Interviewer: What is the starting design, and how does it sit? These are the sequences.

The target, a DUF3203 domain-containing protein from an unclassified Pseudomonas, possibly just one domain: MPARKQMSLKQMEIHAKALCFDWNEKYPEGTTVDYESTRGSGVTLRAETKGEAFVSSCEAVIFISGVSGYVSVEHCKAVESDAVVA

The binder, a nanobody: QVQLQESGGGLVQPGGSLRLSCAASGSISSVNAFGWYRQAPGKQREPVAISFSSGSTYYAEPVKGRFTISRDNAQNKVYLQMNSLKPEDTAVYYCWLQGRRTLGESWGQGTQVTVSS

This is the structural model for those sequences.
Amino acid sequence: MPARKQMSLKQMEIHAKALCFDWNEKYPEGTTVDYESTRGSGVTLRAETKGEAFVSSCEAVIFISGVSGYVSVEHCKAVESDAVVA
Amino acid sequence: QVQLQESGGGLVQPGGSLRLSCAASGSISSVNAFGWYRQAPGKQREPVAISFSSGSTYYAEPVKGRFTISRDNAQNKVYLQMNSLKPEDTAVYYCWLQGRRTLGESWGQGTQVTVSS
């Protein structure tokens, strides 16, 4: 479960930047992900990432195929065959 | 800091067309994404059409088949061709740029598009 503590907007932004950095170090554009719009539901959409993960409104987000708008990076799980070896 | 300047907004009849243009003060070939958001009265700002440096694109579902984004990396411009405009396309359209490697977002001042008889 994600932490329920209150975070300032600055703390949320720093957290989001760290998530984006970690994602972008591992996964290039075009990485195949399983996207889960409701975390824990087990219902996923297989999609491909567009662009890098980035911070928007203090959240780590990314565009993926087949979804309107951008989605939370935390709702995406990369399929291992597309992971970039640094 | 990259600065963005929109042009091409205005008043148009339903079914009409407009072409938005956005000029960037710096290179757009190395950024993550460059494109357009819009904000209708009383609504949150939403992505409309985005060109990624890889050449891939994003279109919001309501505009697919009607809007076309294009870019000119040599002149640091992006364009939005808006065809078959509907009243629900009425909004302030913002040029938007997202830098790579956690570089921030840049926004234009916005240009009003009004679709009304």

Designer: Nothing here is measured in a lab: structures and outcomes alike are computed predictions. Numbering is sequential along each chain, with no antibody scheme.

The binder's Pro47, Ile50, Phe52 and Tyr58 gather around the target's Phe63, while its Trp96 and Gln98 rest on the target's Phe54. Asn32 in CDR1 and Arg100 and Arg101 in CDR3 engage the target's Glu52. In CDR2, Ser54 and Ser56 hydrogen-bond to the target's Glu29.

Each round swaps binder residues in the parent sequence, meaning the best design so far.

Interviewer: We begin with Ser56 to Lys, Tyr58 to Trp and Thr102 to Asn. Is my colleague right to expect poorer binding?

Designer: No, predicted binding is stronger, and all three swaps enter the parent sequence. Lys56 gives up serine's hydrogen bond but lies along the target's Glu29 and Lys50 and forms a salt bridge with its Glu48. Trp58 keeps tyrosine's packing on the target's Phe63 and Gly69, adds Ser68, and hydrogen-bonds to the backbone of Ile64 and Val67 instead of Gly69. In CDR3, Thr102 only grazes the target, whereas Asn102 hydrogen-bonds to the backbone of its Val55. The binder's Trp96 also gains contact with the target's Phe63. Any of the swaps could contribute.

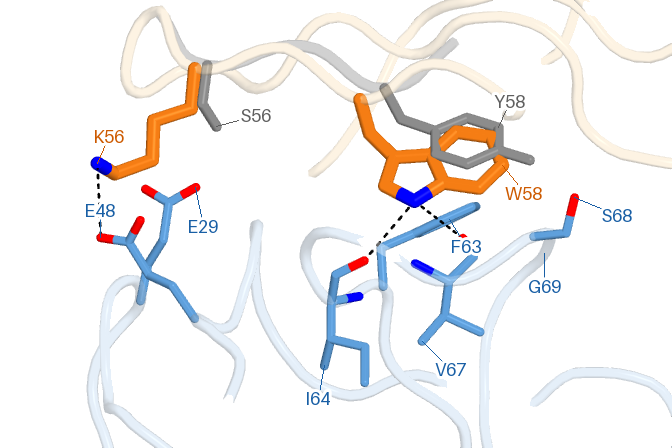
Tyr58 to Trp and Ser56 to Lys near target Glu29, Glu48 and Phe63, with old side chains gray, new ones orange and target residues blue. The close-ups each come from a single predicted structure, whose polar contacts are dashed; a bond that most other predictions lack is treated as absent in the text.

Interviewer: Do Ile28 to Thr, Asn32 to Gln and Thr57 to Glu weaken binding?

Designer: Yes, sharply, in the prediction, and no reliable pose emerges. Ile28 has no stable contact, but Asn32 hydrogen-bonds to the backbone of the target's Glu52, and Thr57's backbone bonds to the target's Lys50. This round cannot separate their effects.

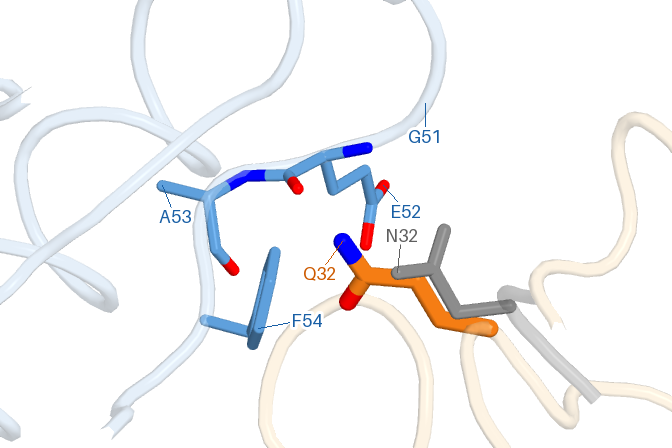
Asn32 to Gln beside target Gly51, Glu52 and Phe54.

Interviewer: Would Asn32 to Gln alone be expected to raise or lower binding?

Designer: Lower it, most likely by a lot; the model cannot place the binder with confidence. Glutamine offers the same amide one carbon farther out, so the fit against the target's Glu52 probably depends on asparagine's length. This swap could account for the previous loss too.

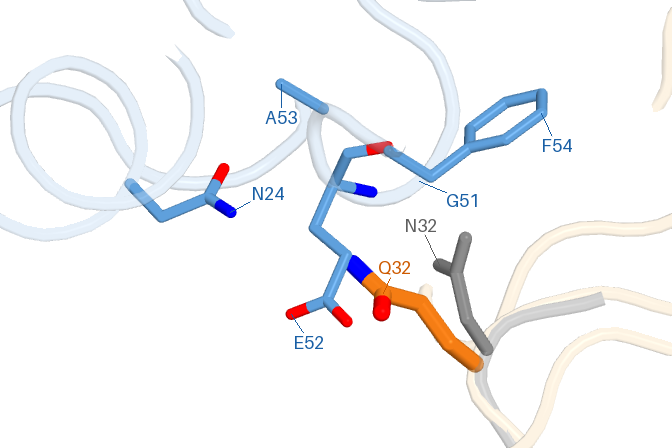
Asn32 to Gln laid onto the earlier pose, near target Gly51 and Glu52.

Interviewer: Briefly: Phe52 to Tyr with Thr57 to Gly?

Designer: They badly impair predicted binding, leaving no dependable pose. In the parent, Phe52 packs against the target's Lys50, Gly51 and Phe63. An added hydroxyl may not fit there, or glycine may loosen the backbone that bonds to the target's Lys50.

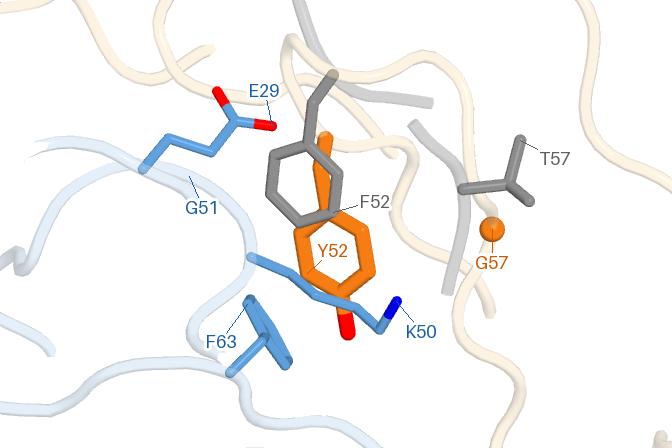
Phe52 to Tyr and Thr57 to Gly near target Lys50, Gly51 and Phe63.

Interviewer: Is binding preserved with Ile50 to Arg and Asn102 to His?

Designer: No, it is predicted to fall steeply, and the pose becomes uncertain. Arginine brings a long, charged chain to where Ile50 meets the target's hydrophobic Phe63. Histidine may fail to reproduce Asn102's bond to the target's Val55. Either could be responsible.

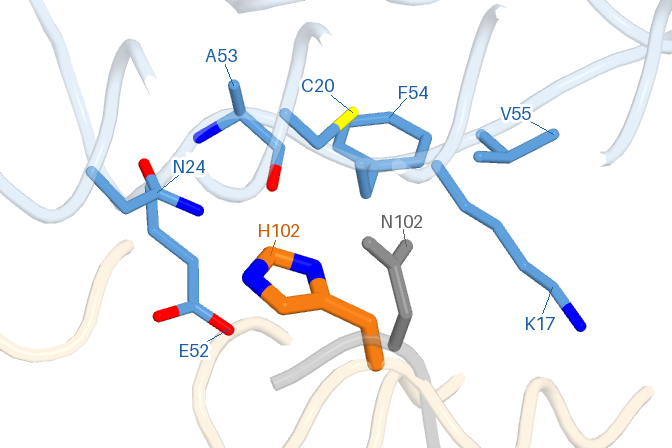
Asn102 to His laid onto the earlier pose, near target Phe54 and Val55.

Interviewer: My colleague expects Ser30 to Gly with Ile50 to Val to bind less well. Do you agree?

Designer: No, the pair is predicted to bind more strongly, and both carry forward. CDR1 position 30 makes no lasting contact either way. Val50, one carbon smaller, still packs on the target's Phe63, and Asn102 now also packs on the target's Val55. The binder may settle slightly differently, but neither swap can be credited alone.

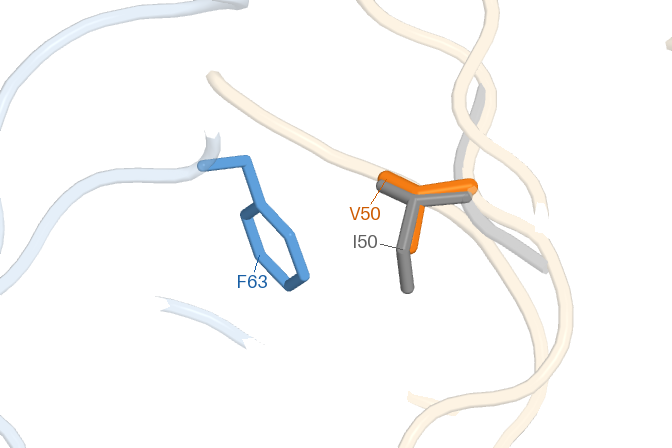
Ile50 to Val beside target Phe63.

Interviewer: Do Trp96 to Ser and Arg101 to His weaken binding?

Designer: Yes, the computed loss is large, with no convincing pose. Trp96 spans the target's Phe54 and Phe63, which little serine could hardly do. Arg101 bonds to the target's Glu52 through its backbone, which histidine retains. I suspect the missing tryptophan, though it is not isolated.

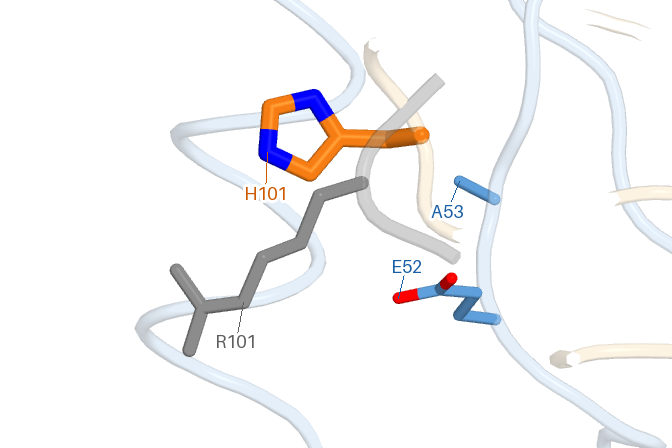
Arg101 to His laid onto the earlier pose, near target Glu52 and Ala53.

Interviewer: Should Asn32 to Leu, Val50 to Ile and Gly99 to Pro raise or lower binding?

Designer: Lower it greatly, by prediction, and the binder finds no clear placement. Ile50 is compatible with the earlier poses, so the others look likelier causes. Leucine lacks Asn32's hydrogen-bonding amide, and proline could distort CDR3 where Gly99 brushes the target's Glu52.

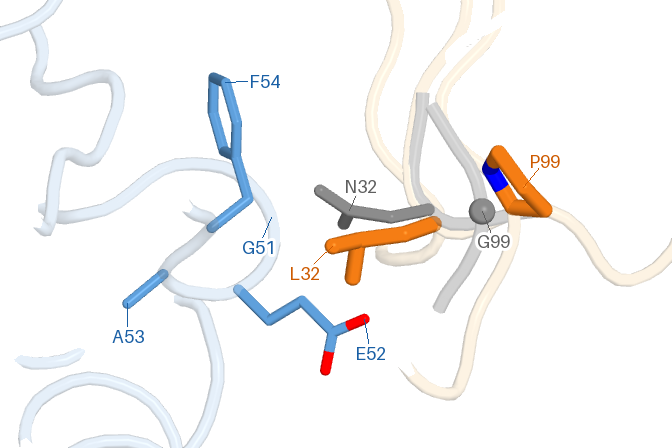
Asn32 to Leu and Gly99 to Pro laid onto the earlier pose, near target Glu52.

Interviewer: In short, Phe52 to Leu with Asn102 to Leu?

Designer: Predicted binding is much worse, without a trustworthy pose. Position 52 loses the flat ring lying against the target's Gly51 and Phe63. At 102, leucine might still pack on the target's Phe54 and Val55, but its side chain cannot hydrogen-bond. Hydrophobicity alone seems insufficient at one or both positions.

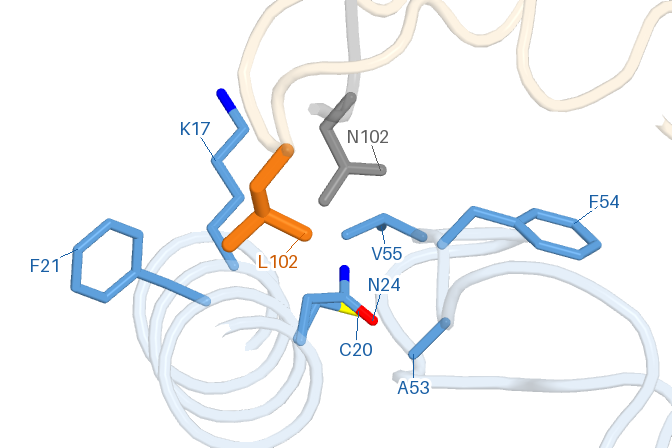
Asn102 to Leu near target Phe54 and Val55.

Interviewer: Does binding survive Asn32 to Trp, Ser54 to Lys and Arg100 to Lys?

Designer: No, modelled binding drops heavily and the pose is unresolved. The swaps alter Asn32's and Arg100's contacts with the target's Glu52, and Ser54's hydrogen bond to its Glu29. Both lysines suit those acids in charge, so shape may be the trouble, perhaps tryptophan's bulk.

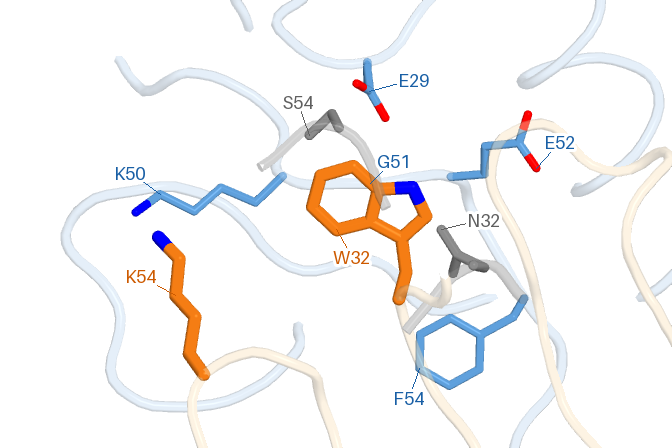
Asn32 to Trp and Ser54 to Lys near target Glu29, Gly51 and Glu52.

Interviewer: My colleague suspects Phe52 to Tyr, Gly99 to Ser and Arg101 to Tyr bind more poorly. Your opinion?

Designer: The prediction agrees, by a wide margin, and gives no firm pose. Gly99 and Arg101 meet the target's Glu52 only lightly or through backbone. Tyr52 recurs from an earlier loss, which casts suspicion on it without settling the matter.

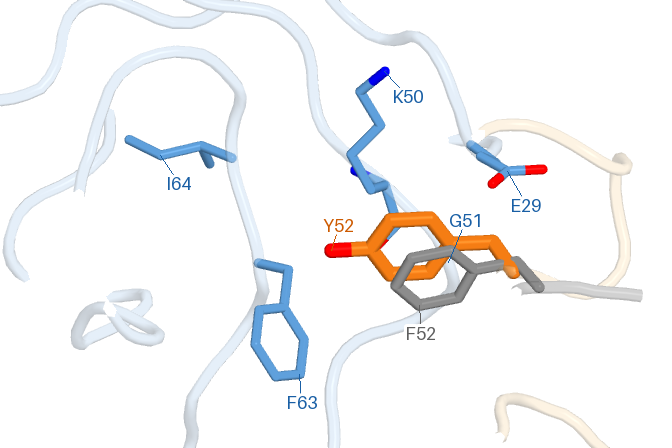
Phe52 to Tyr laid onto the earlier pose, near target Lys50, Gly51 and Phe63.

Interviewer: Does Asn32 to Gln weaken binding in the current parent sequence?

Designer: Yes, the predicted drop is again large, and the pose again unreliable. Gly30 and Val50 apparently do not help the longer amide fit against the target's Glu52.

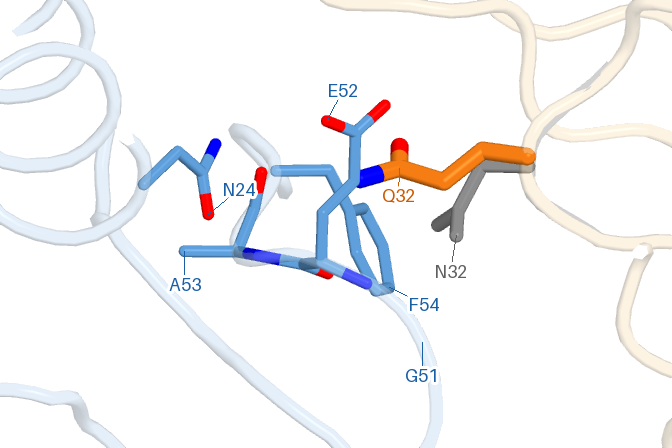
Asn32 to Gln laid onto the earlier pose, near target Glu52 and Ala53.

Interviewer: Which way should Ser54 to Arg move binding?

Designer: Far down, according to the model. Serine hydrogen-bonds to the target's Glu29, while arginine makes no persistent contact. Opposite charges do not guarantee a salt bridge, and a short hydroxyl probably suits this spacing better.

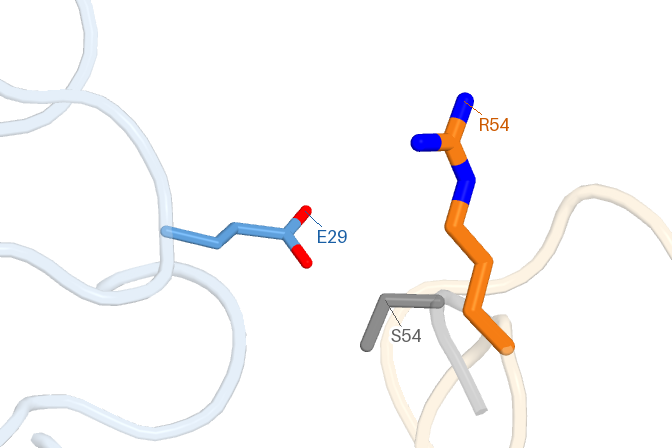
Ser54 to Arg beside target Glu29.

Interviewer: Briefly: Gly99 to Leu and binding?

Designer: It improves predicted binding and joins the parent sequence. Both residues merely skim the target's Glu52, so the contacts do not explain the gain.

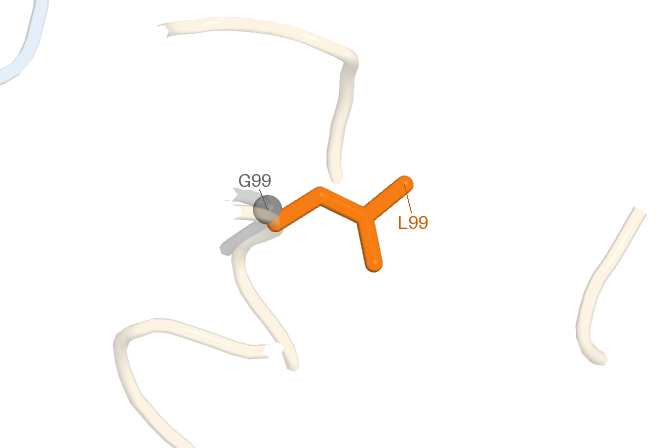
Gly99 to Leu, with no target residue close enough to draw.

Interviewer: Is binding retained with Asn32 to Leu and Thr57 to Trp?

Designer: No, it is expected to be far weaker, with no settled pose. Thr57 now only grazes the target's Lys50, while Asn32 still bonds to its Glu52 backbone. Losing that bond is a plausible cause, though tryptophan's bulk could also matter.

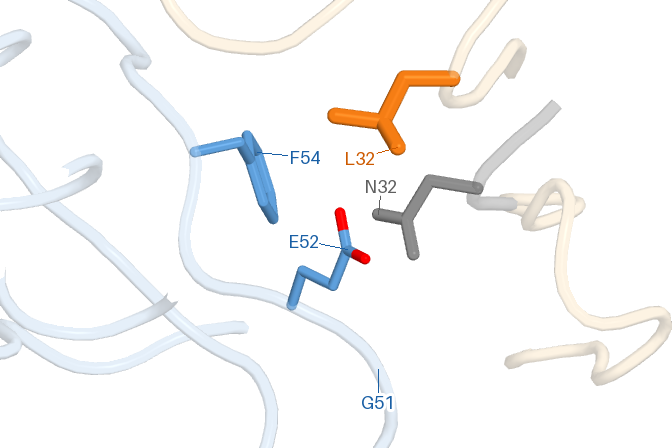
Asn32 to Leu near target Gly51, Glu52 and Phe54.

Interviewer: Is it true, as my colleague thinks, that Phe52 to Pro binds more poorly?

Designer: Yes, far more poorly in the prediction, which yields no credible pose. Proline probably cannot cover the target's Lys50, Gly51 and Phe63 as the aromatic ring does, and it may also bend CDR2.

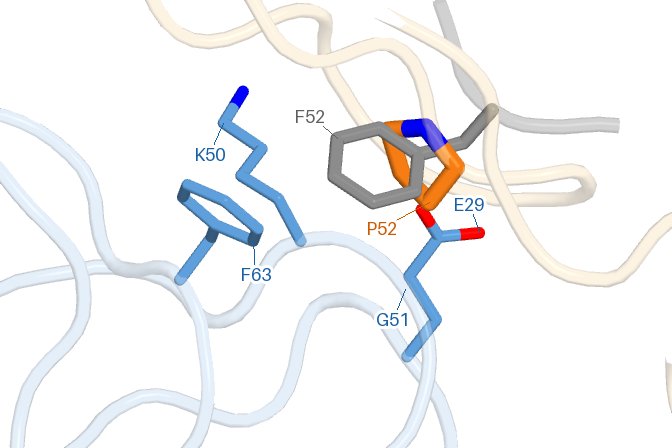
Phe52 to Pro laid onto the earlier pose, near target Lys50, Gly51 and Phe63.

Interviewer: Do Ser54 to Gly, Arg100 to Tyr and Arg101 to Asn weaken binding?

Designer: Yes, predicted binding is weaker, though a pose remains. Tyr100 keeps arginine's packing on the target's Glu52 and adds packing and a hydrogen bond with its Glu29. Asn101 keeps the backbone bond to that Glu52. But Gly54 loses serine's bond to the target's Glu29, and Lys56 stops packing on the target's Glu29 and Lys50. The new contacts apparently fail to compensate.

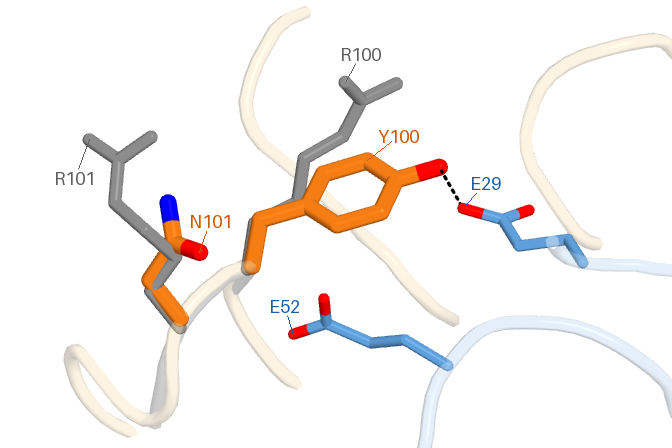
Arg100 to Tyr and Arg101 to Asn near target Glu29 and Glu52.

Interviewer: Would Phe52 to Tyr alone raise or lower binding?

Designer: Lower it severely, the model predicts, with no well-defined pose. One hydroxyl is enough, so this swap could explain both earlier losses involving it. The spot against the target's Lys50, Gly51 and Phe63 seems to require phenylalanine's particular shape and nonpolar edge.

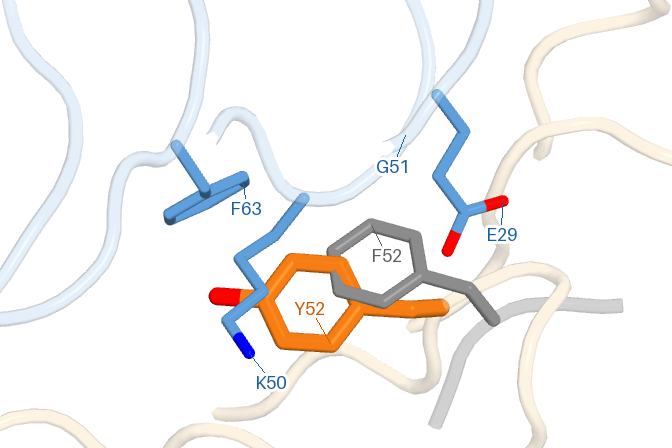
Phe52 to Tyr beside target Lys50, Gly51 and Phe63.

Interviewer: Which design is best overall?

Designer: The one carrying Ser30 to Gly, Ile50 to Val, Ser56 to Lys, Tyr58 to Trp, Gly99 to Leu and Thr102 to Asn. It is predicted to bind far better than the start, although confidence in its interface is only moderate.

Its sequence: QVQLQESGGGLVQPGGSLRLSCAASGSISGVNAFGWYRQAPGKQREPVAVSFSSGKTWYAEPVKGRFTISRDNAQNKVYLQMNSLKPEDTAVYYCWLQLRRNLGESWGQGTQVTVSS

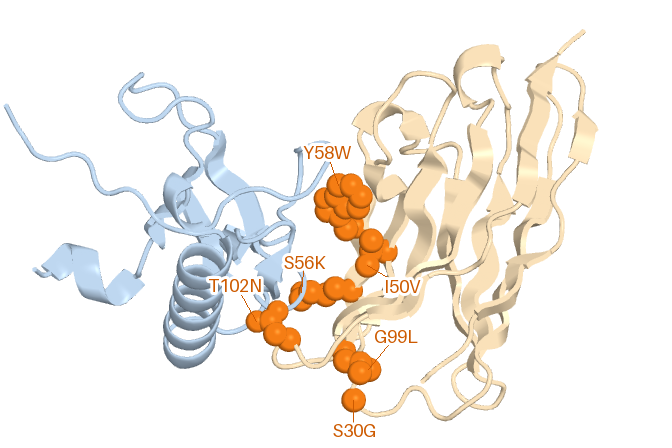
The whole final complex, target pale blue and binder pale orange, with side chains that differ from the start as orange spheres.

Interviewer: So what does this target want from a binder?

Designer: The predictions favor hydrophobic cover for the target's Phe63 and Phe54, from the binder's Pro47, Val50, Phe52, Trp58 and Trp96. Around that, they favor short polar side chains: Asn32 for the target's Glu52 backbone, Ser54 for its Glu29, and Asn102 for its Val55 backbone. Lys56 lies along the target's Glu29 and Lys50, and Leu99 helps for unclear reasons.

The clearest things to avoid are Gln at binder position 32, Tyr or Pro at 52, and Arg at 54, each very costly alone. Charge at 50, a small residue at 96 and replacing Asn102 are suspect, but appear only alongside other swaps. At the closely fitted positions, the predictions favor exact size and shape over similar chemistry or complementary charge.